A binder at this site has to cover hydrophobic side chains on a largely helical surface while satisfying the acids and histidines that lie among them. The target is a lysozyme inhibitor LprI-like N-terminal domain-containing protein from Pseudomonadota, and the binder is a 120-residue nanobody. All structures and binding effects here are computed rather than measured.

Target sequence: MTGPRAAALALALCLGGTAAWAQAGGACRPGGSVEETNACAVRDYQEADTALQILYGDVMRALSAHERPALRQDHQAWQRARITQCKQAQRAQEQRPEWPRLYHECLVAQTRARRQALMHWLHHGEAPPHNE

Starting nanobody: QVQLVESGGGMVQPGGSLRLSCAASGFTISESIMSWVRRAPGKGPEWVSDIFPSGGTKYYADSVKGRFTISRDNAKNTLYLQMNSLKPEDTALYYCVKISRGSGGASFSWGQGTQVTVSS

This is the structural model for those sequences.
Amino acid sequence: MTGPRAAALALALCLGGTAAWAQAGGACRPGGSVEETNACAVRDYQEADTALQILYGDVMRALSAHERPALRQDHQAWQRARITQCKQAQRAQEQRPEWPRLYHECLVAQTRARRQALMHWLHHGEAPPHNE
Amino acid sequence: QVQLVESGGGMVQPGGSLRLSCAASGFTISESIMSWVRRAPGKGPEWVSDIFPSGGTKYYADSVKGRFTISRDNAKNTLYLQMNSLKPEDTALYYCVKISRGSGGASFSWGQGTQVTVSS
């Protein structure tokens, strides 16, 4: 316990402050600079994506063994489409300093909208009807 | 044997609030996916809200998001639905539902329901 104690104190200092911000990818300040508002969008996406991963896991555990492969394939395809669609939607702004915010805001919107489809899988055991 | 007994329904004016309760027996509510489902007159079932055992993650239909809150009290083995800013379209028979897990997939256990009527 003596050796890990000294290392733990050093790690605690790294986890308690400026180091924690560095690990989180910078300071989010709503209404702040371009860099600060970009950081807010990245954080919002990380939170939305984590919540969706939890929901996906919960729905998968509730489905039967023969329902799970279909959701797994559908969800993997959706994950790829989210990236492609948001890069394409924000292509015209790729050179702008606020592009990271615009891109991650698109990701947040698609990630939050996906929750309804996963709930449909929970309630009905199948994909929602194709959006038309 | 699973039993779900809803209570707390009644008549309320638009803009009012109600809190529905669902007393559960025969299983541990915190280990199950629990839902509120409503049936409006002449309509099929609508899943209003769900609460999961994994950290108590909560989900809401768009029609009630921001107005309704699902919760549970594990010590009392009771599920709740706090309904605020009620509208006439919220009028329905509200059911507490347990979603069970098994090798054959999800199955549903329903309570008898509690009537909510929102009118002037």

Numbering is sequential along each chain and follows no antibody scheme. At the start, CDR2 supplies most of the interface, with Asp50, Phe52, Ser54 and Tyr59 meeting target Leu55, Asp58, Arg115, Met119, Leu122 and His123.

The first candidate, arginine 101 to histidine in CDR3, is predicted to enhance affinity. Arginine rests only against target Ala62. Histidine also reaches Leu63 and hydrogen bonds to Glu67 and the Leu122 backbone, suggesting that its compact ring can bridge two target helices. Binder Gly102 gains a backbone hydrogen bond to target Ser64. The mutation is carried forward.

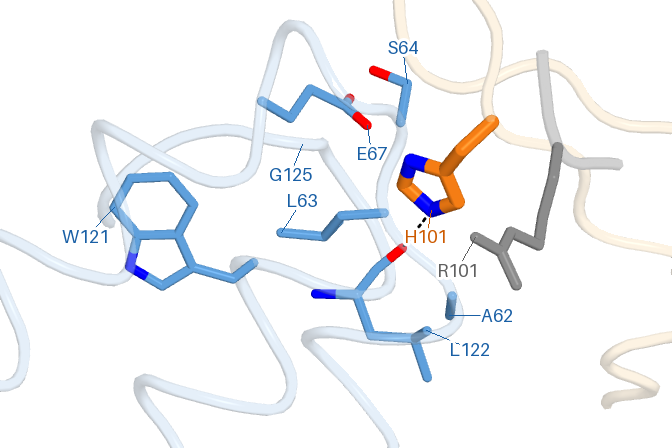
Arginine 101 (gray, overlaid on the new pose) to histidine (orange), with target residues including Ala62, Glu67 and Leu122 in blue. Only one of the repeated predictions is pictured each time, with dashes for its possible hydrogen bonds; some don't hold up in repeat predictions, and the text doesn't count them.

Combining phenylalanine 52 to serine, isoleucine 99 to arginine and alanine 106 to leucine is worth a look, because it severely impairs predicted binding. No reliable pose emerges. Removing the ring that covers target Leu55, Val59 and Leu122 is a plausible cause, but the three mutations cannot be separated.

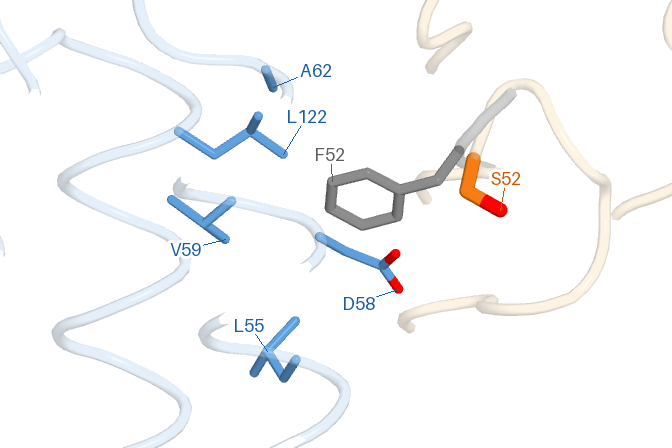
Phenylalanine 52 to serine, overlaid on the earlier pose beside target Leu55, Asp58, Val59 and Leu122.

The candidate with threonine 57 to leucine, glycine 102 to leucine and glycine 105 to isoleucine is one to drop, with weaker predicted binding. Leu57 trades a hydrogen bond to target Asp58 for contact with Ala51, Ile54 and Leu55. The pose shifts, and binder Trp47 leaves target His123. The added hydrophobic contact apparently fails to repay the losses.

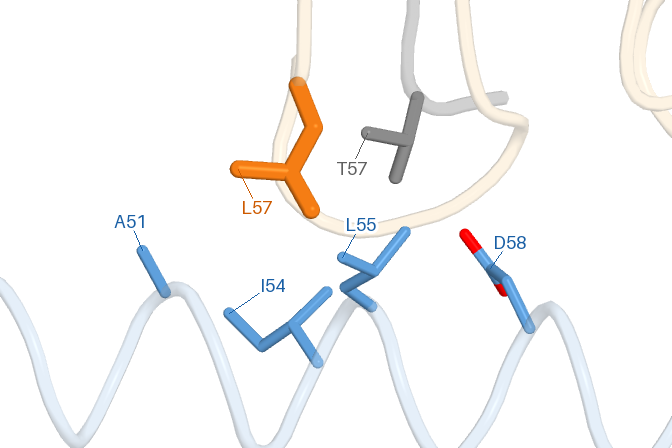
Threonine 57 to leucine, with target Ala51, Ile54, Leu55 and Asp58.

Here's the takeaway for histidine 101 to leucine: predicted binding deteriorates sharply. The nanobody can no longer be placed with confidence. Leucine offers similar bulk but cannot hydrogen bond to target Glu67 or the Leu122 backbone, so those bonds probably matter more than filling the space.

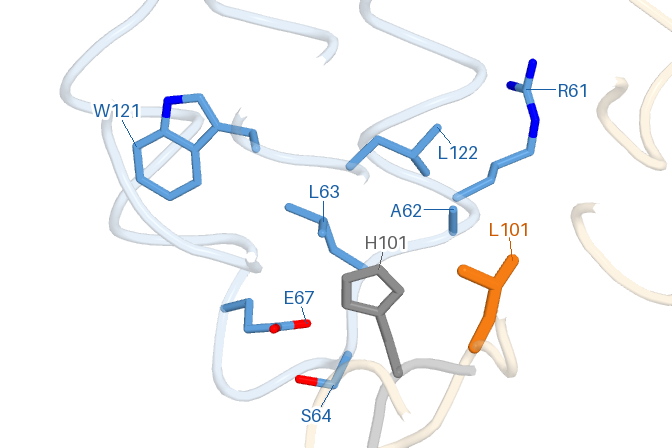
Histidine 101 to leucine, overlaid on the earlier pose near target Ala62, Glu67 and Leu122.

The model says glycine 102 to proline leaves the interface about as strong. Proline lacks a backbone NH, and the bond to target Ser64 disappears. Binder Gly104 takes it over and Gly105 bonds to target Glu67, which may compensate. Glycine stays.

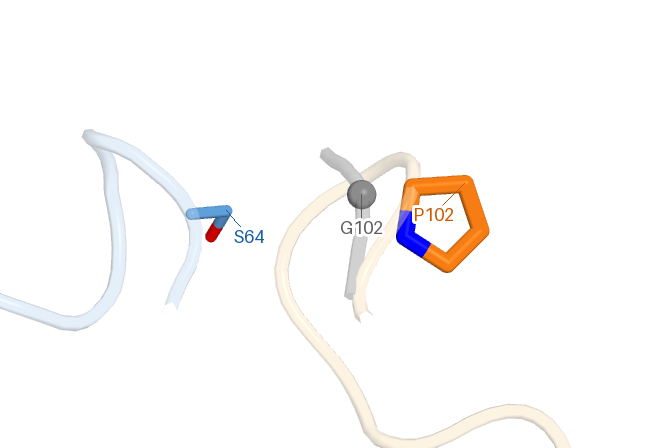
Glycine 102 to proline, with target Ser64.

Threonine 57 to histidine, in CDR2, is computed to enhance affinity. Histidine keeps the hydrogen bond to target Asp58 and also lies against that residue and Ile54, so it seems to add surface without sacrificing the polar partner. Binder Tyr59 bonds to Asp58 too, although Phe52 loses some packing. His57 joins His101 in the best design so far.

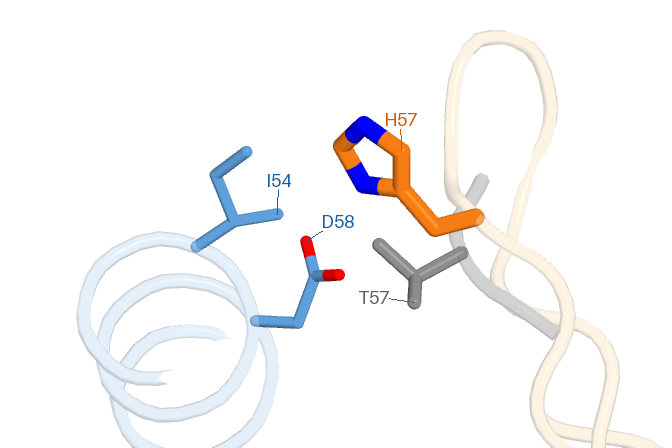
Threonine 57 to histidine, with target Ile54 and Asp58.

The set of isoleucine 33 to methionine, histidine 57 to lysine and glycine 105 to lysine merits attention, because it impairs modelled binding. Lys57 forms a salt bridge with target Asp58 but gives up Ile54, while Met33 in CDR1 loses target Ala62. Charge pairing does not rescue this combination.

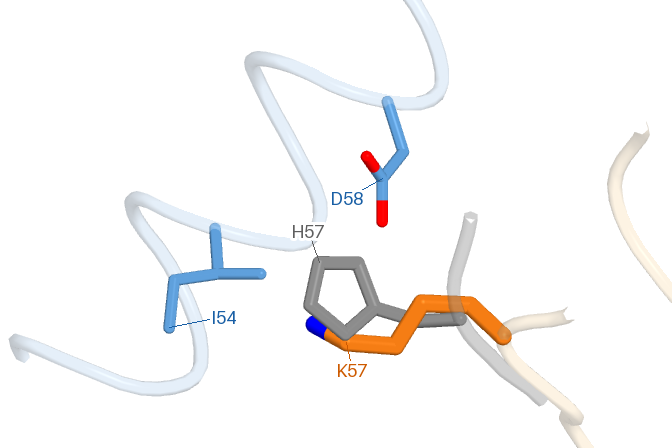
Histidine 57 to lysine, with target Ile54 and Asp58.

The candidate with glycine 55 to leucine, alanine 106 to valine and phenylalanine 108 to histidine is a keeper, predicted to bind better. His108 replaces simple packing against target His123 with a hydrogen bond to its backbone, and Val106 stays on target His124. Binder Leu55 makes no lasting contact. Elsewhere, Phe52 regains target Leu55 and Val59, Ile99 meets target His123, and Tyr59 lets go of target Asp58. All three mutations go forward, with their individual shares unknown.

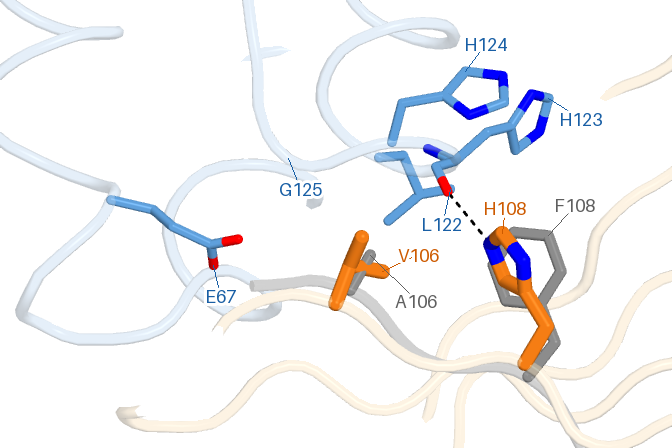
Alanine 106 to valine and phenylalanine 108 to histidine, near target Leu122, His123 and His124.

For serine 103 to alanine, the takeaway is that predicted binding holds steady. Both residues merely graze target His66, so the hydroxyl appears to contribute little. Serine is retained.

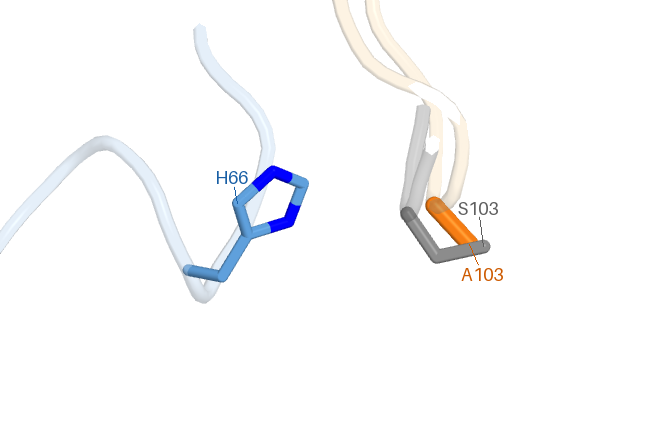
Serine 103 to alanine, with target His66.

According to the model, valine 106 to glutamine weakens the interface. Glutamine still touches target His124, but binder Phe52, Ile99 and His101 lose their packing against target Val59, His123 and Leu122, respectively. A longer, polar side chain here may unsettle the wider fit.

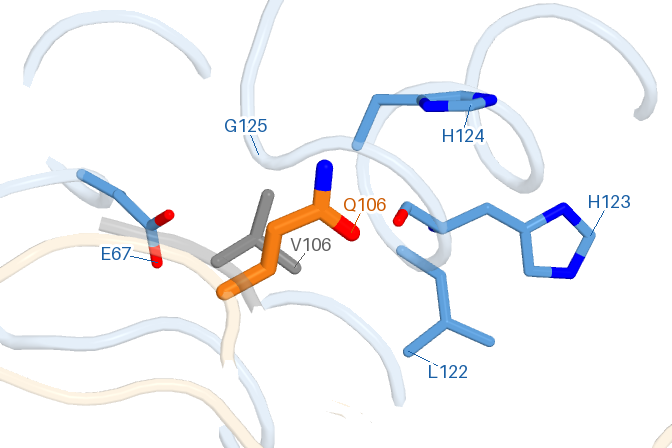
Valine 106 to glutamine, near target Glu67, His123 and His124.

Serine 103 to glycine is predicted to preserve affinity. The faint contact with target His66 vanishes, and binder Tyr59 regains target Leu55 and Asp58 with no net benefit. This side chain looks dispensable, but the mutation is not adopted.

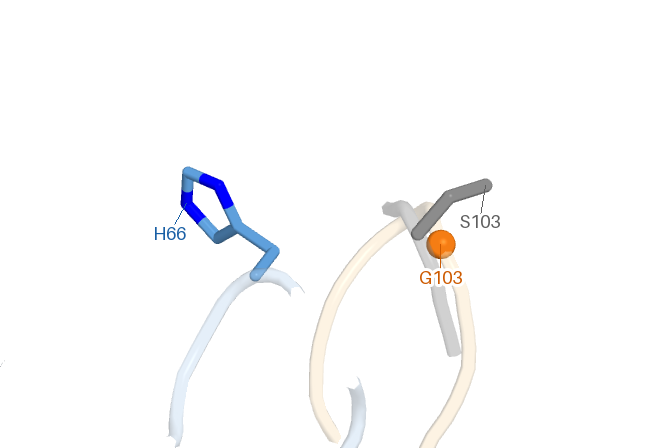
Serine 103 to glycine, with target His66.

Glycine 102 to asparagine is worth noting, because it doesn't move predicted binding. In the best design so far, Gly102 only brushes target Ser64. Asparagine does the same, its amide finding no steady partner on the target.

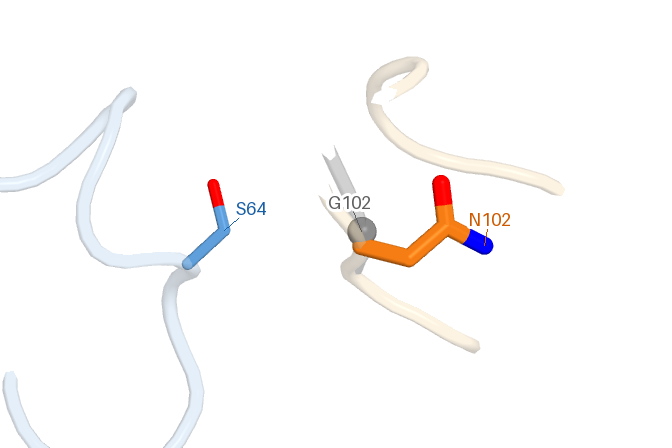
Glycine 102 to asparagine, with target Ser64.

The aspartate 50 to phenylalanine candidate is one to discard, with far worse predicted binding. The ring lies against target Met119 and Leu122, but the hydrogen bond to His123 is gone. Despite its hydrophobic surroundings, this CDR2 position seems to need a small polar group, though lost bonding and added bulk could both contribute.

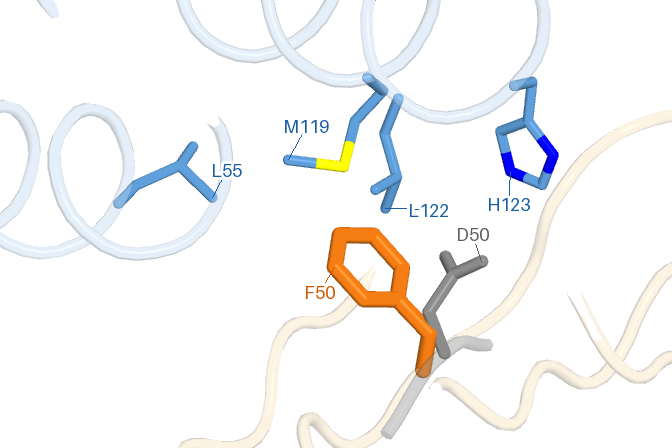
Aspartate 50 to phenylalanine, with target Leu55, Met119, Leu122 and His123.

The takeaway for serine 103 to threonine is that expected binding stays level. The extra methyl group brings fuller contact with target His66, while binder Asp50 loses packing against target His123. Reaching this target loop brings no evident reward, and serine remains.

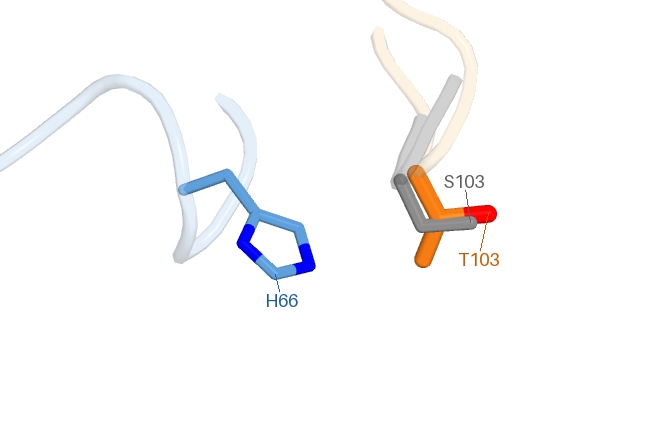
Serine 103 to threonine, with target His66.

The model says tyrosine 59 to phenylalanine, glycine 102 to alanine and valine 106 to tyrosine together weaken the interface. Phe59 extends from target Met119 to Leu55 and Arg115, but Tyr106 comes away from target His124, and His57 loses its bond to target Asp58. Those losses may outweigh the gains, which include bonds from binder Ser54 to the same aspartate.

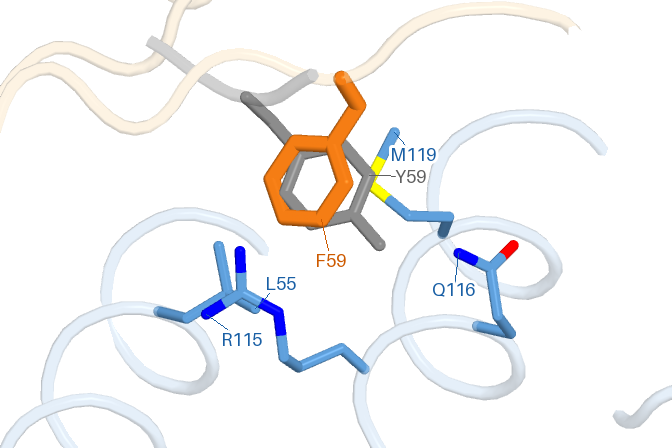
Tyrosine 59 to phenylalanine, with target Leu55, Arg115, Gln116 and Met119.

Histidine 57 to asparagine is modelled as affinity-preserving. Asparagine loses target Ile54 but still touches and hydrogen bonds to Asp58. This suggests that a close polar fit to Asp58 matters more than reaching Ile54. Histidine stays.

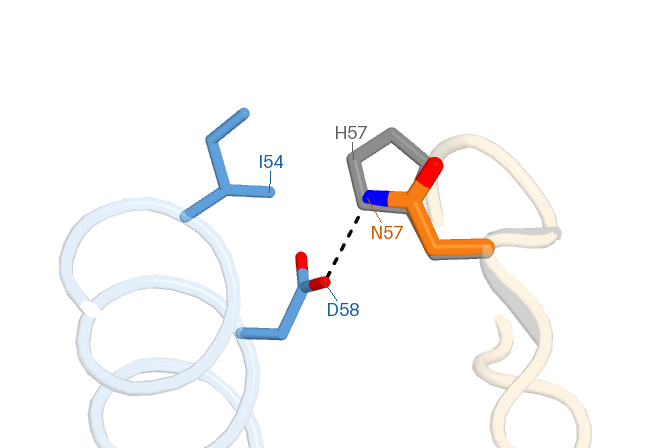
Histidine 57 to asparagine, with target Ile54 and Asp58.

Combining histidine 57 to lysine, tyrosine 59 to glycine and serine 103 to threonine deserves a look, because it impairs predicted binding. Lys57 pairs with target Asp58 but also sits near the like charge of Arg61, and Gly59 has no side chain to cover target Met119. Either could be responsible, as could the reduced packing of binder His101.

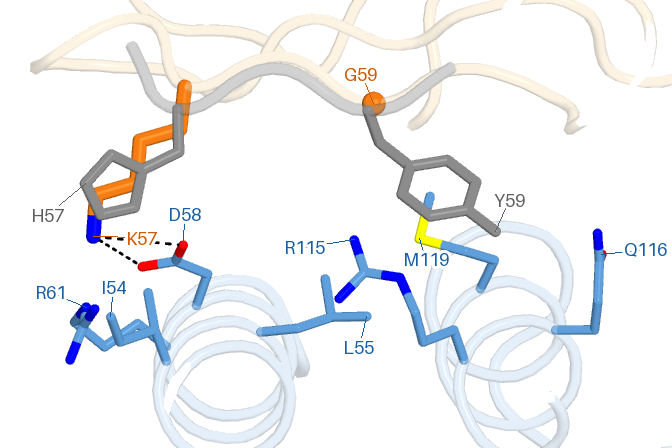
Histidine 57 to lysine and tyrosine 59 to glycine, near target Asp58, Arg61 and Met119.

The glycine 102 to leucine candidate brings no gain and no loss in predicted binding. Leucine, like glycine, only skims target Ser64. As with proline and asparagine, the position appears to accept a side chain without making use of it.

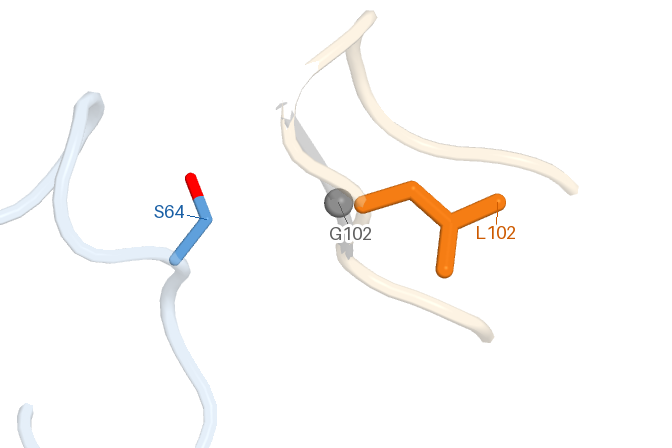
Glycine 102 to leucine, with target Ser64.

The best design overall carries glycine 55 to leucine, threonine 57 to histidine, arginine 101 to histidine, alanine 106 to valine and phenylalanine 108 to histidine. It is predicted to bind far better than the start, and its interface is modelled with confidence.

Final sequence: QVQLVESGGGMVQPGGSLRLSCAASGFTISESIMSWVRRAPGKGPEWVSDIFPSLGHKYYADSVKGRFTISRDNAKNTLYLQMNSLKPEDTALYYCVKISHGSGGVSHSWGQGTQVTVSS

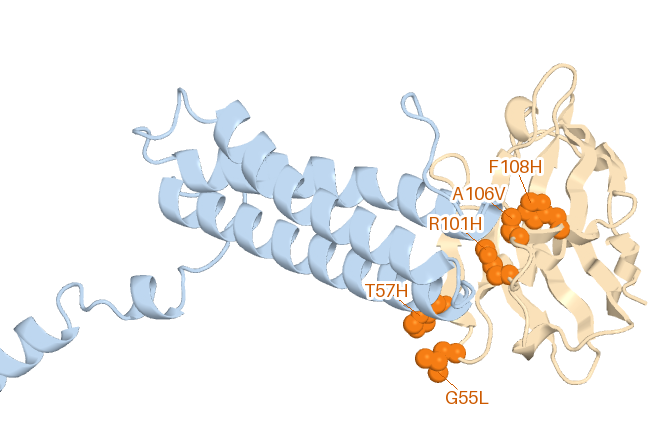
The whole final complex, with the target pale blue, the binder pale orange and the side chains that differ from the start as orange spheres.

The predictions favor compact hydrogen-bonding side chains around a hydrophobic center. The clearest cases are histidine at binder position 101, linking target Glu67 to the Leu122 backbone, and aspartate at 50, facing target His123. At 57, histidine or asparagine suits target Asp58. Binder Phe52 covers target Leu55, Val59 and Leu122, and Tyr59 covers target Met119, although the case for both rings rests on combined mutations. Valine at 106 and histidine at 108 suit target His124 and His123, but their benefit is seen only together with leucine at 55.

The same predictions argue against hydrophobic replacements at 50 and 101 and against glutamine at 106. Lysine or leucine at 57 and tyrosine at 106 are suspect with less certainty, since each appears only in combinations. Binder positions 102 and 103 tolerate every single mutation tried and reward none.